Engineer: The target is a 4,5-dioxygenase from Pseudomonadota, with this sequence: MSTRSTNTIQSWHAHVYFDAASRDAAWALRQIIEHALGATIELGRFHERPVGPHPQWSYQIAFTPAHFAEIVSWLTLNHGALDVFIHPNTGDSLSDHRDGALWIGQSYELKLGVFSG

The starting design is a 66-residue minibinder: QSASERELRARYLALLALLKRRARARGLYRLADEMEQFDFDDMSVSDLRQAFRSFARRFAAALASQ

In silico complex, binder last:
């Protein structure tokens, strides 16, 4: 059996999932995230519709491997009722979203057709 | 994200935008509408490359069947 080096991870994305019912809670958490973590992350747009592989409404948090422990620990303690999808960016999009997925809260089936070929 | 990665991302974003426009010009509305279901600006450079490959392959296949 061979192993993969963690050096292949170029960055991480976390996606805070929500829907129409939890929209206001998701926005409130987004503001808290920006205040608490803004120096170390990049926040994406607030999507009030499913986009790309995501089966829920969402927004993205981008961060480097150097900040993984800080960001993931913070989200683990502070996600509330919102679910979070976390994946690495290694250059292998399908493996990153399917095999490298981490979930805080409930998991969802992703729309991975764009990455399957 | 490095300067070369930002430039590469910008190139794939431009290619995806062009592909979508060409799909609409060729009447491939289902393909173009599916591309609208993505926020490419949030995607990594590797995800953009894979998305472009996937949509470009479908565009070429659709043209071959016209």
């Amino acid at each position: 059996m061979s192993t993969r080096s963690t050096n292949t991870i170029q960055s991480w994305h976390a996606h805070v999932y929500f829907d129409a019912a939890s929209r206001d809670a998701a926005w409130a958490l987004r503001q808290i995230i920006e205040h608490a973590l803004g120096a170390t992350i990049e926040l994406g747009r607030f999507h009030e519709r499913p986009v790309g592989p995501h089966p829920q409404w969402s927004y993205q948090i981008a961060f480097t491997p150097a900040h993984f422990a800080e960001i993931v620990s913070w989200l683990t303690l502070n996600h509330g009722a919102l679910d979070v999808f976390i994946h690495p960016n290694t250059g292998d999009s399908l493996s990153d979203h399917r095999d490298g997925a981490l979930w805080i809260g409930q998991s969802y089936e992703l729309k991975l057709g764009v990455f399957s070929g | 994200q490095s300067a070369s990665e930002r430039e590469l991302r910008a190139r794939y974003l431009a290619l995806l935008a062009l592909l979508k426009r060409r799909a609409r010009a060729r009447g491939l509305y289902r393909l173009a509408d599916e591309m609208e279901q993505f926020d490419f600006d949030d995607m990594s450079v590797s995800d953009l490359r894979q998305a472009f490959r996937s949509f470009a392959r479908r565009f070429a296949a659709a043209l071959a069947s016209q």

Where does it sit on the target?

Analyst: The structures and outcomes here are all computed predictions, not measurements. The binder uses the end of helix 2, the following loop and helix 3. In the loop, its D39 and D41 form salt bridges with target R45, its D39 and D42 hydrogen-bond to target H47, and its F38 rests against target G52 and V114. Helix 3 runs past the target's G91, S93, V114, F115 and G117. This design is our initial baseline.

Engineer: Do A51W and R57S together bring stronger predicted binding than the baseline's?

Analyst: No, predicted binding weakens greatly. In helix 3, binder R57 hydrogen-bonds to the backbone of target G117, while the short serine finds no lasting partner. Tryptophan at 51 only grazes target V114, as alanine does. Despite gains at target Q60 and G91, binder M43 and D47 come away from target F115, and binder S54 from target V114. That lost packing may matter, but neither change can be blamed alone.

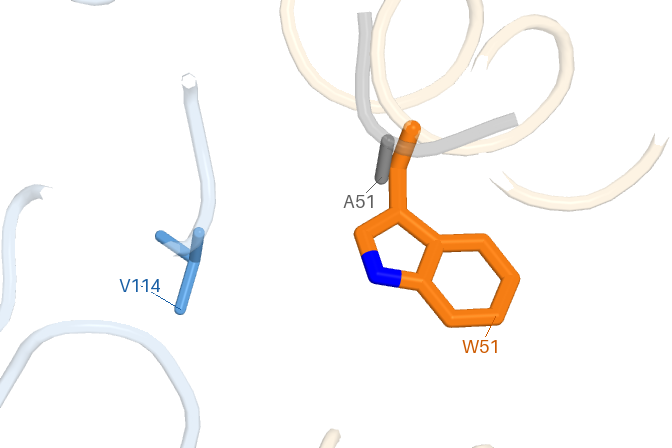
A51W beside target V114, with the old side chain in gray, the new one in orange and the target in blue. The close-ups each come from a single predicted structure, whose polar contacts are dashed; the discussion ignores those that don't recur across predictions.

Engineer: How does binding shift, if at all, with D42L and D47S?

Analyst: It shifts far downward in the prediction. Binder D42 hydrogen-bonds to target H47 and, through its backbone, to target Q60. Binder D47 hydrogen-bonds to target S93 and lies against target F115. Leucine has no polar tip, and serine is shorter and uncharged, so either could be costly. The design cannot be placed reliably, which leaves its new contacts unknown.

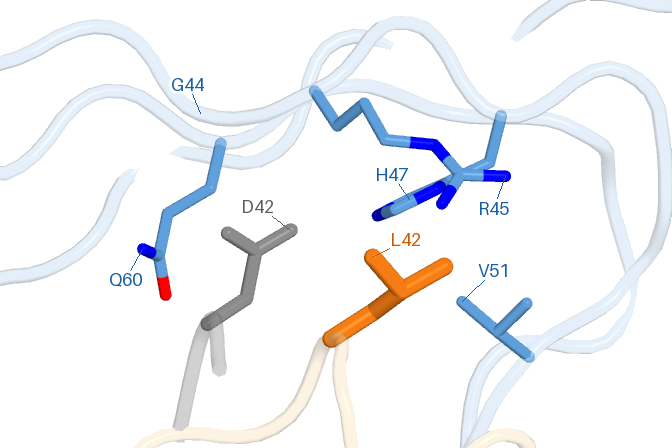
D42L among target G44, R45, H47, V51 and Q60.

Engineer: Is a design with M43L and D47L expected to keep, gain or lose binding?

Analyst: It is likely to lose a great deal. In the baseline, binder M43 and D47 lean on target F115, but with the leucines no dependable pose emerges. Leucine might seem a natural neighbour for an aromatic ring, yet it cannot replace the aspartate's hydrogen bond to target S93. The branched side chain at 43 could also be a poor fit.

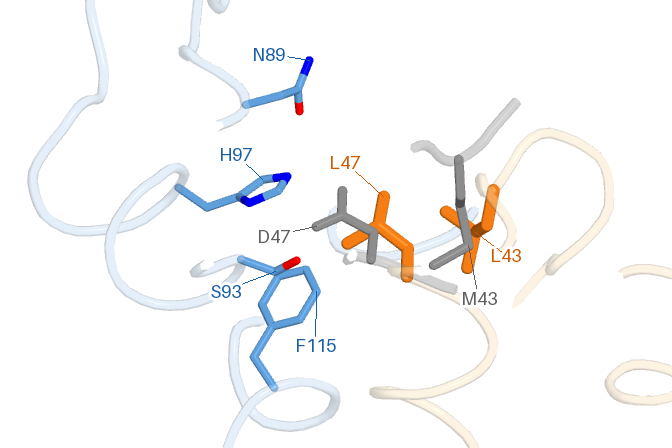
D47L and M43L with target N89, S93, H97 and F115.

Engineer: Does combining D41H, D42L and S54A strengthen binding?

Analyst: No, modelled binding is much weaker, and the binder's position becomes uncertain. The loop gives up the carboxylates that pair D41 with target R45 and D42 with target H47, while S54, which touches target V114, loses its hydroxyl. Removing negative charge beside an arginine is a plausible cause, though this design doesn't separate the effects.

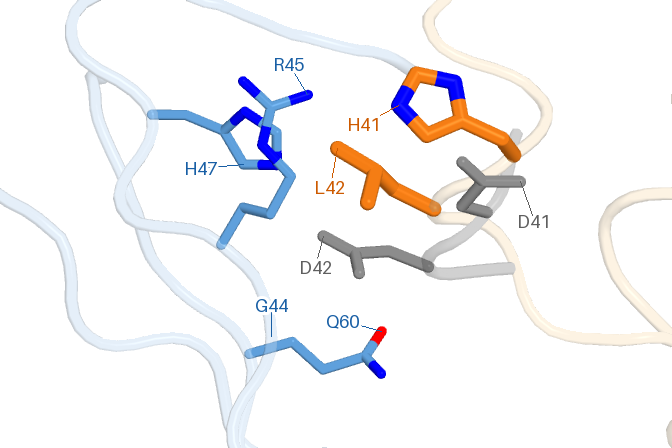
D42L and D41H near target G44, R45, H47 and Q60.

Engineer: Which way, if any, does binding move with E36Y, D39N and D42T?

Analyst: The prediction moves sharply down, with no trustworthy pose. Binder E36 bonds to target R49 through its backbone, which tyrosine could in principle still do. Asparagine at 39, however, cannot keep the salt bridge to target R45, and threonine at 42 may not reach target H47. Being polar is perhaps not enough in this loop.

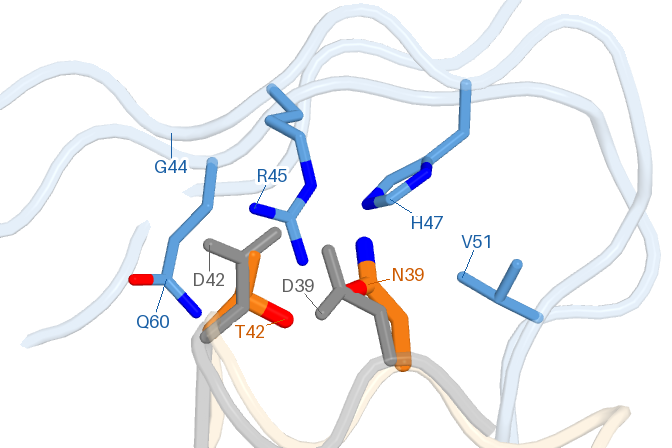
D39N and D42T, laid onto the earlier design's pose, with target G44, R45, H47, V51 and Q60.

Engineer: Should S54H by itself keep, gain or lose binding?

Analyst: It is expected to lose binding. Serine at this helix 3 position sits against target V114, and so does histidine. The contacts don't explain the loss.

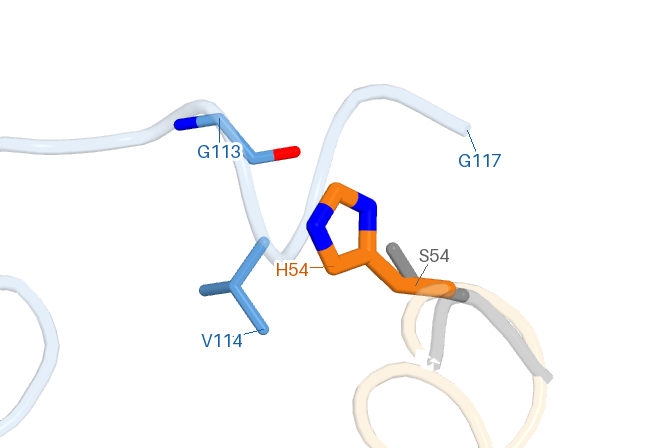
S54H beside target G113, V114 and G117.

Engineer: Do Q37S, F38M and D42N give stronger binding than the baseline?

Analyst: No, computed binding falls steeply. Binder Q37 makes a backbone-to-backbone hydrogen bond with target G52, and the ring of binder F38 lies against target G52 and V114. This design swaps that ring for a flexible chain and neutralizes position 42, the partner of target H47. Either might unsettle the loop, but its placement is too uncertain to tell.

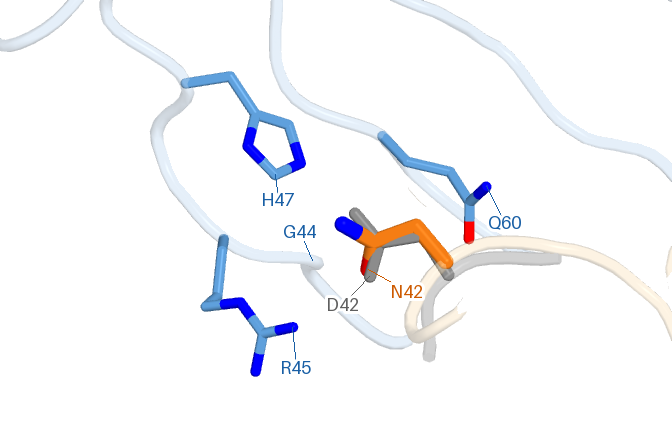
D42N, laid onto the earlier design's pose, with target G44, R45, H47 and Q60.

Engineer: What shift, if any, comes with D41Q, S46L and D47Q?

Analyst: A large downward one is predicted. The original residues meet the target at R45, at G91, and at S93 and F115, respectively. The glutamines remove charge and add length, while leucine puts bulk where a small serine approaches the target's backbone. With no reliable pose, these remain only candidate explanations.

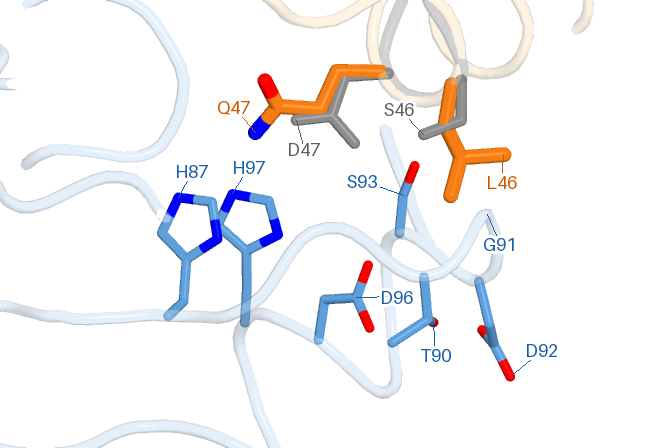
D47Q and S46L, laid onto the earlier design's pose, with target residues including G91, D92, S93 and H97.

Engineer: With E5I and D47G, is binding likely to be kept, gained or lost?

Analyst: Lost, by a wide predicted margin, and the binder has no clear placement. Its E5, in helix 1, only brushes target Q10. Glycine at 47 removes the side chain that meets target S93 and F115, and tends to destabilize helices. I suspect that change more, though it isn't isolated.

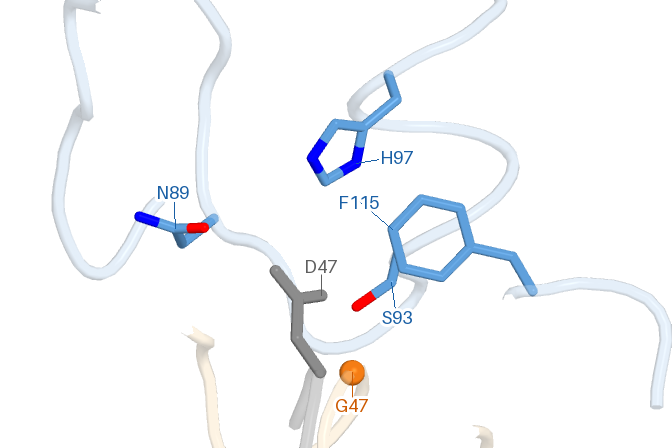
D47G with target N89, S93, H97 and F115.

Engineer: Does S46A alone bring stronger binding?

Analyst: No, predicted binding roughly matches the baseline. Alanine keeps serine's contact with target G91, and its backbone adds a hydrogen bond to target S93. The hydroxyl appears dispensable, but without a clear gain the starting design remains the baseline.

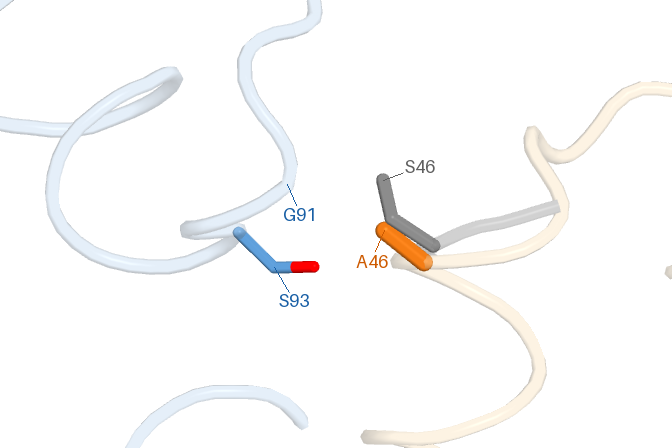
S46A beside target G91 and S93.

Engineer: How does binding shift, if at all, when S46A comes with Q50M and R58K?

Analyst: It shifts upward in the prediction, and all three changes enter the baseline. Binder A46 again touches target G91 and bonds to target S93. Where glutamine at 50 touches target S93 and F115, methionine rests on F115 alone. Neither arginine nor lysine at 58 holds a steady contact. Binder D42 now lies against target Q60, and the backbone of binder D47 bonds to target S93, although D41 loses its packing on target R45 and F55 eases off target V114. Since S46A alone is neutral, a nonpolar methionine against the aromatic ring is an appealing explanation, but R58K or the combination could contribute.

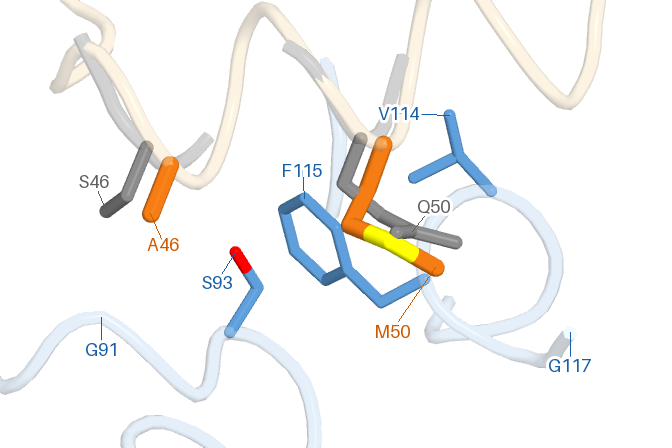
Q50M and S46A with target G91, S93, V114, F115 and G117.

Engineer: On that baseline, are Q37E and A46H expected to keep, gain or lose binding?

Analyst: They are likely to lose it heavily. Glutamate at 37 retains the backbone bond to target G52. Histidine at 46 still touches target G91, but the backbones of binder residues 46 and 47 no longer bond to target S93. Packing of D42 on target Q60 and of M43 on target F115 goes too. A bulky residue at 46 may hold helix 3 away from the target, though the added charge at 37 could also hurt.

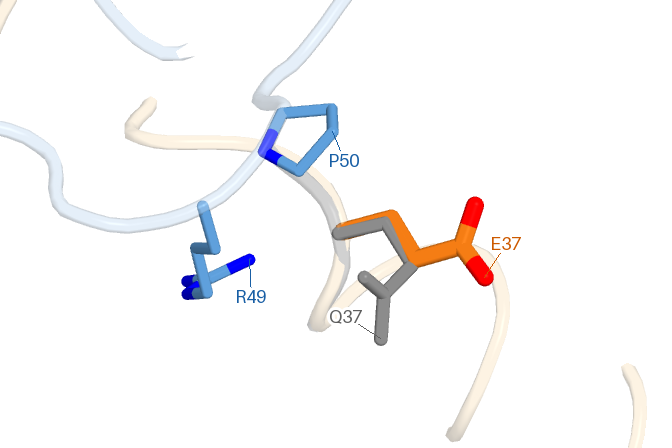
Q37E near target R49 and P50.

Engineer: Do D39T, A51F and F55V improve on the baseline's binding?

Analyst: No, modelled binding is far weaker, with no convincing pose. Binder A51 and F55 only skim target V114, whereas D39 forms a salt bridge with target R45 and both touches and hydrogen-bonds to target H47. Threonine cannot supply that charge. This is a reasonable suspect, but redistributing bulk along helix 3 might also disturb the binder's fold.

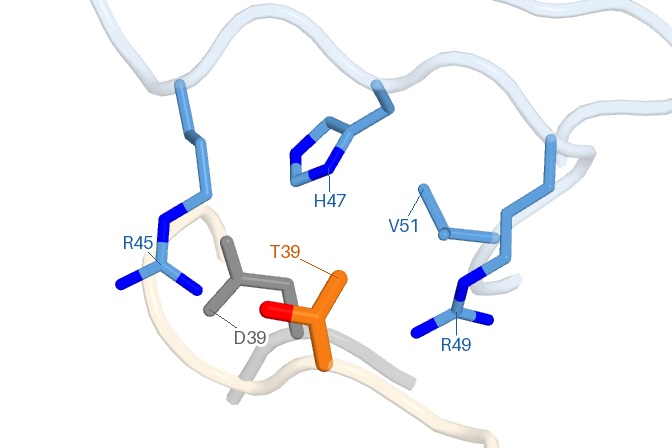
D39T among target R45, H47, R49 and V51.

Engineer: Does binding shift at all with R24K?

Analyst: It doesn't shift appreciably in the prediction. Position 24 lies in helix 1, where neither residue makes lasting contact with the target, and the swap preserves the positive charge. The baseline keeps arginine.

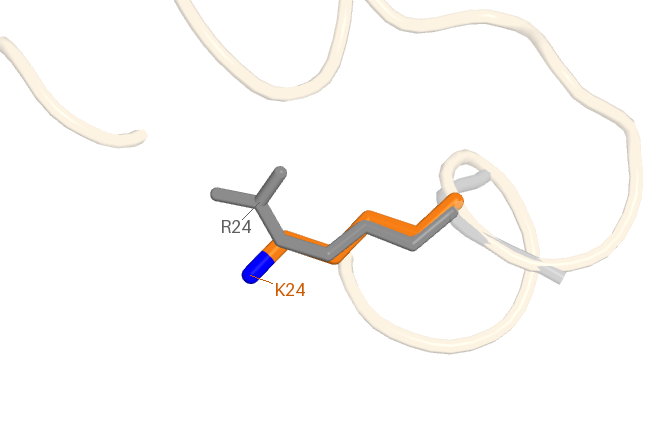
R24K, with no target residue close enough to be drawn.

Engineer: Is D41S expected to keep, gain or lose binding?

Analyst: It is likely to keep about the same binding. The salt bridge from 41 to target R45 goes, and serine only grazes target R45 and H47. Nearby contacts rearrange: binder D39 loses its hydrogen bond to target H47 but gains a salt bridge with target R49, and the backbone bonds to target R49 and G52 pass from binder E36 and Q37 to Q37 and F38. That may compensate. D41 looks replaceable, though it stays in the baseline.

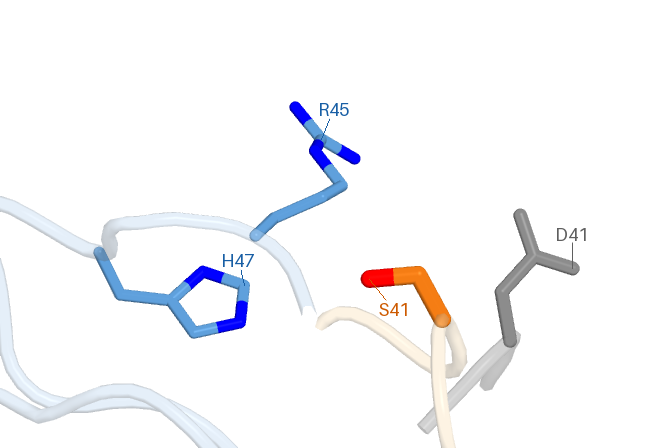
D41S beside target R45 and H47.

Engineer: Do Q37G and S54H together bring stronger binding?

Analyst: Yes, stronger binding is predicted, and both are carried forward. Glycine keeps the backbone bond to target G52, which needs no side chain, and histidine sits against target V114 as serine does. These contacts don't explain the gain. Glycine may let the end of helix 2 turn more easily into the loop. S54H alone is unfavorable in the starting design, so either glycine outweighs it or histidine behaves differently in this setting.

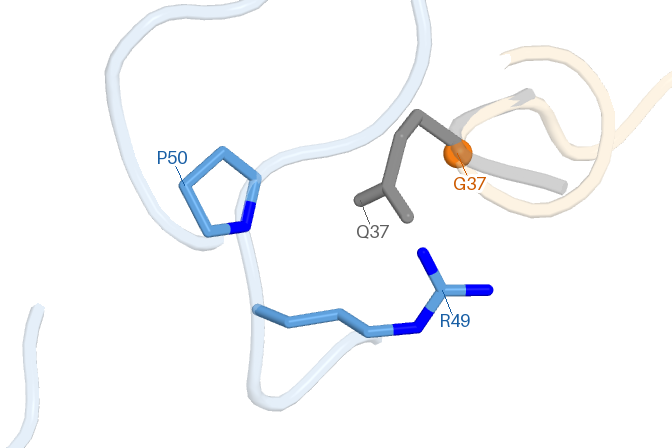
Q37G near target R49 and P50.

Engineer: How does binding move, if at all, with D42Q and M50Q?

Analyst: Computed binding drops a long way, and the binder shifts on the target. Residue 42 leaves target Q60 to bond with target S11 and touch target N89. Residue 50 trades its packing on target F115 for glancing contact along target V114 to G117. Binder D33 and E34 take over target R49 and G52 from E36 and G37, and D39 loses its salt bridge to target R45. The new contacts apparently don't repay the old ones, and either change could drive the move.

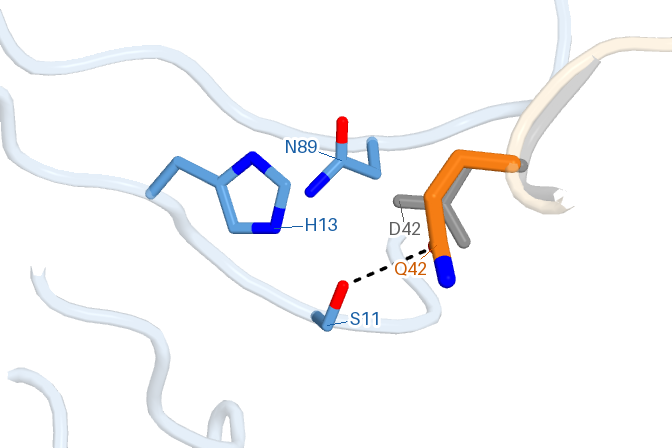
D42Q, with the old binder laid onto the new pose, near target S11, H13 and N89.

Engineer: Should D42E keep, gain or lose binding?

Analyst: It is likely to gain binding, and it joins the baseline. Aspartate here touches target Q60 and bonds to it through the backbone. Glutamate keeps that bond, lies against target G44, and hydrogen-bonds to target H47 and the backbone of target R45, although binder M43 comes off target F115. The extra methylene probably carries the carboxylate to better partners. Glutamine has similar reach, so charge may matter too, but that comparison is clouded by the accompanying M50Q.

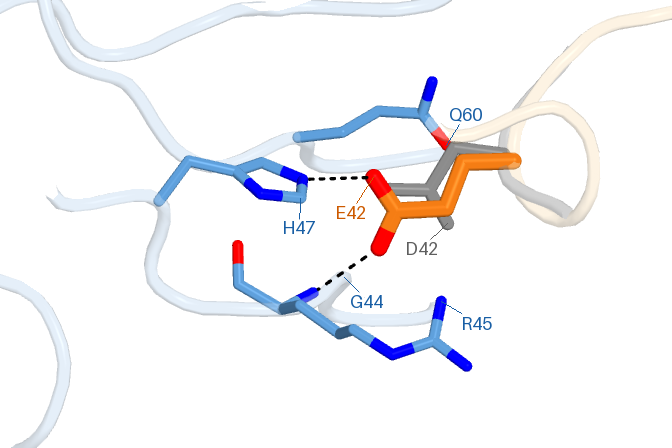
D42E with target G44, R45, H47 and Q60.

Engineer: Which design is best overall?

Analyst: The one carrying Q37G, D42E, S46A, Q50M, S54H and R58K. Its predicted binding is far better than the starting design's, and its interface is modelled with confidence. Its sequence is: QSASERELRARYLALLALLKRRARARGLYRLADEMEGFDFDEMSVADLRMAFRHFARKFAAALASQ

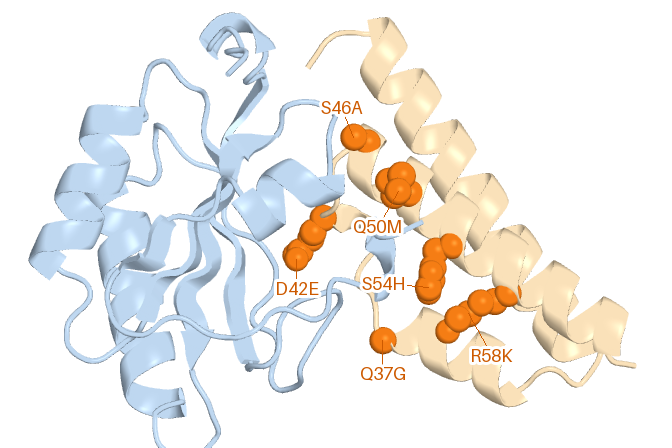
The whole final complex, with the target in pale blue, the binder in pale orange and the side chains that differ from the start as orange spheres.

Engineer: What does this target want from a binder?

Analyst: The predictions favor an acidic loop facing target R45 and H47, with aspartate at 39 and glutamate at 42, while 41 tolerates serine. Just before it, the backbones of binder 36 and 37 bond to target R49 and G52, with glycine accepted at 37, and the ring of binder F38 lies against target G52 and V114.

Along helix 3, they favor a small residue at 46 against target G91, aspartate at 47 for target S93 and F115, methionine at 50 on target F115, and arginine at 57 reaching the backbone of target G117. Histidine at 54 touches target V114 and, in the final design, bonds to the backbone of target G113, but it is favored only in combination.

Designs that remove the charge at binder 39, 42 or 47, or add bulk at 46 or 51, are all predicted to bind much worse. Each carries other changes too, so these are cautions about positions whose individual effects remain uncertain. The safer course in these predictions is to keep those carboxylates and leave 46 and 51 small.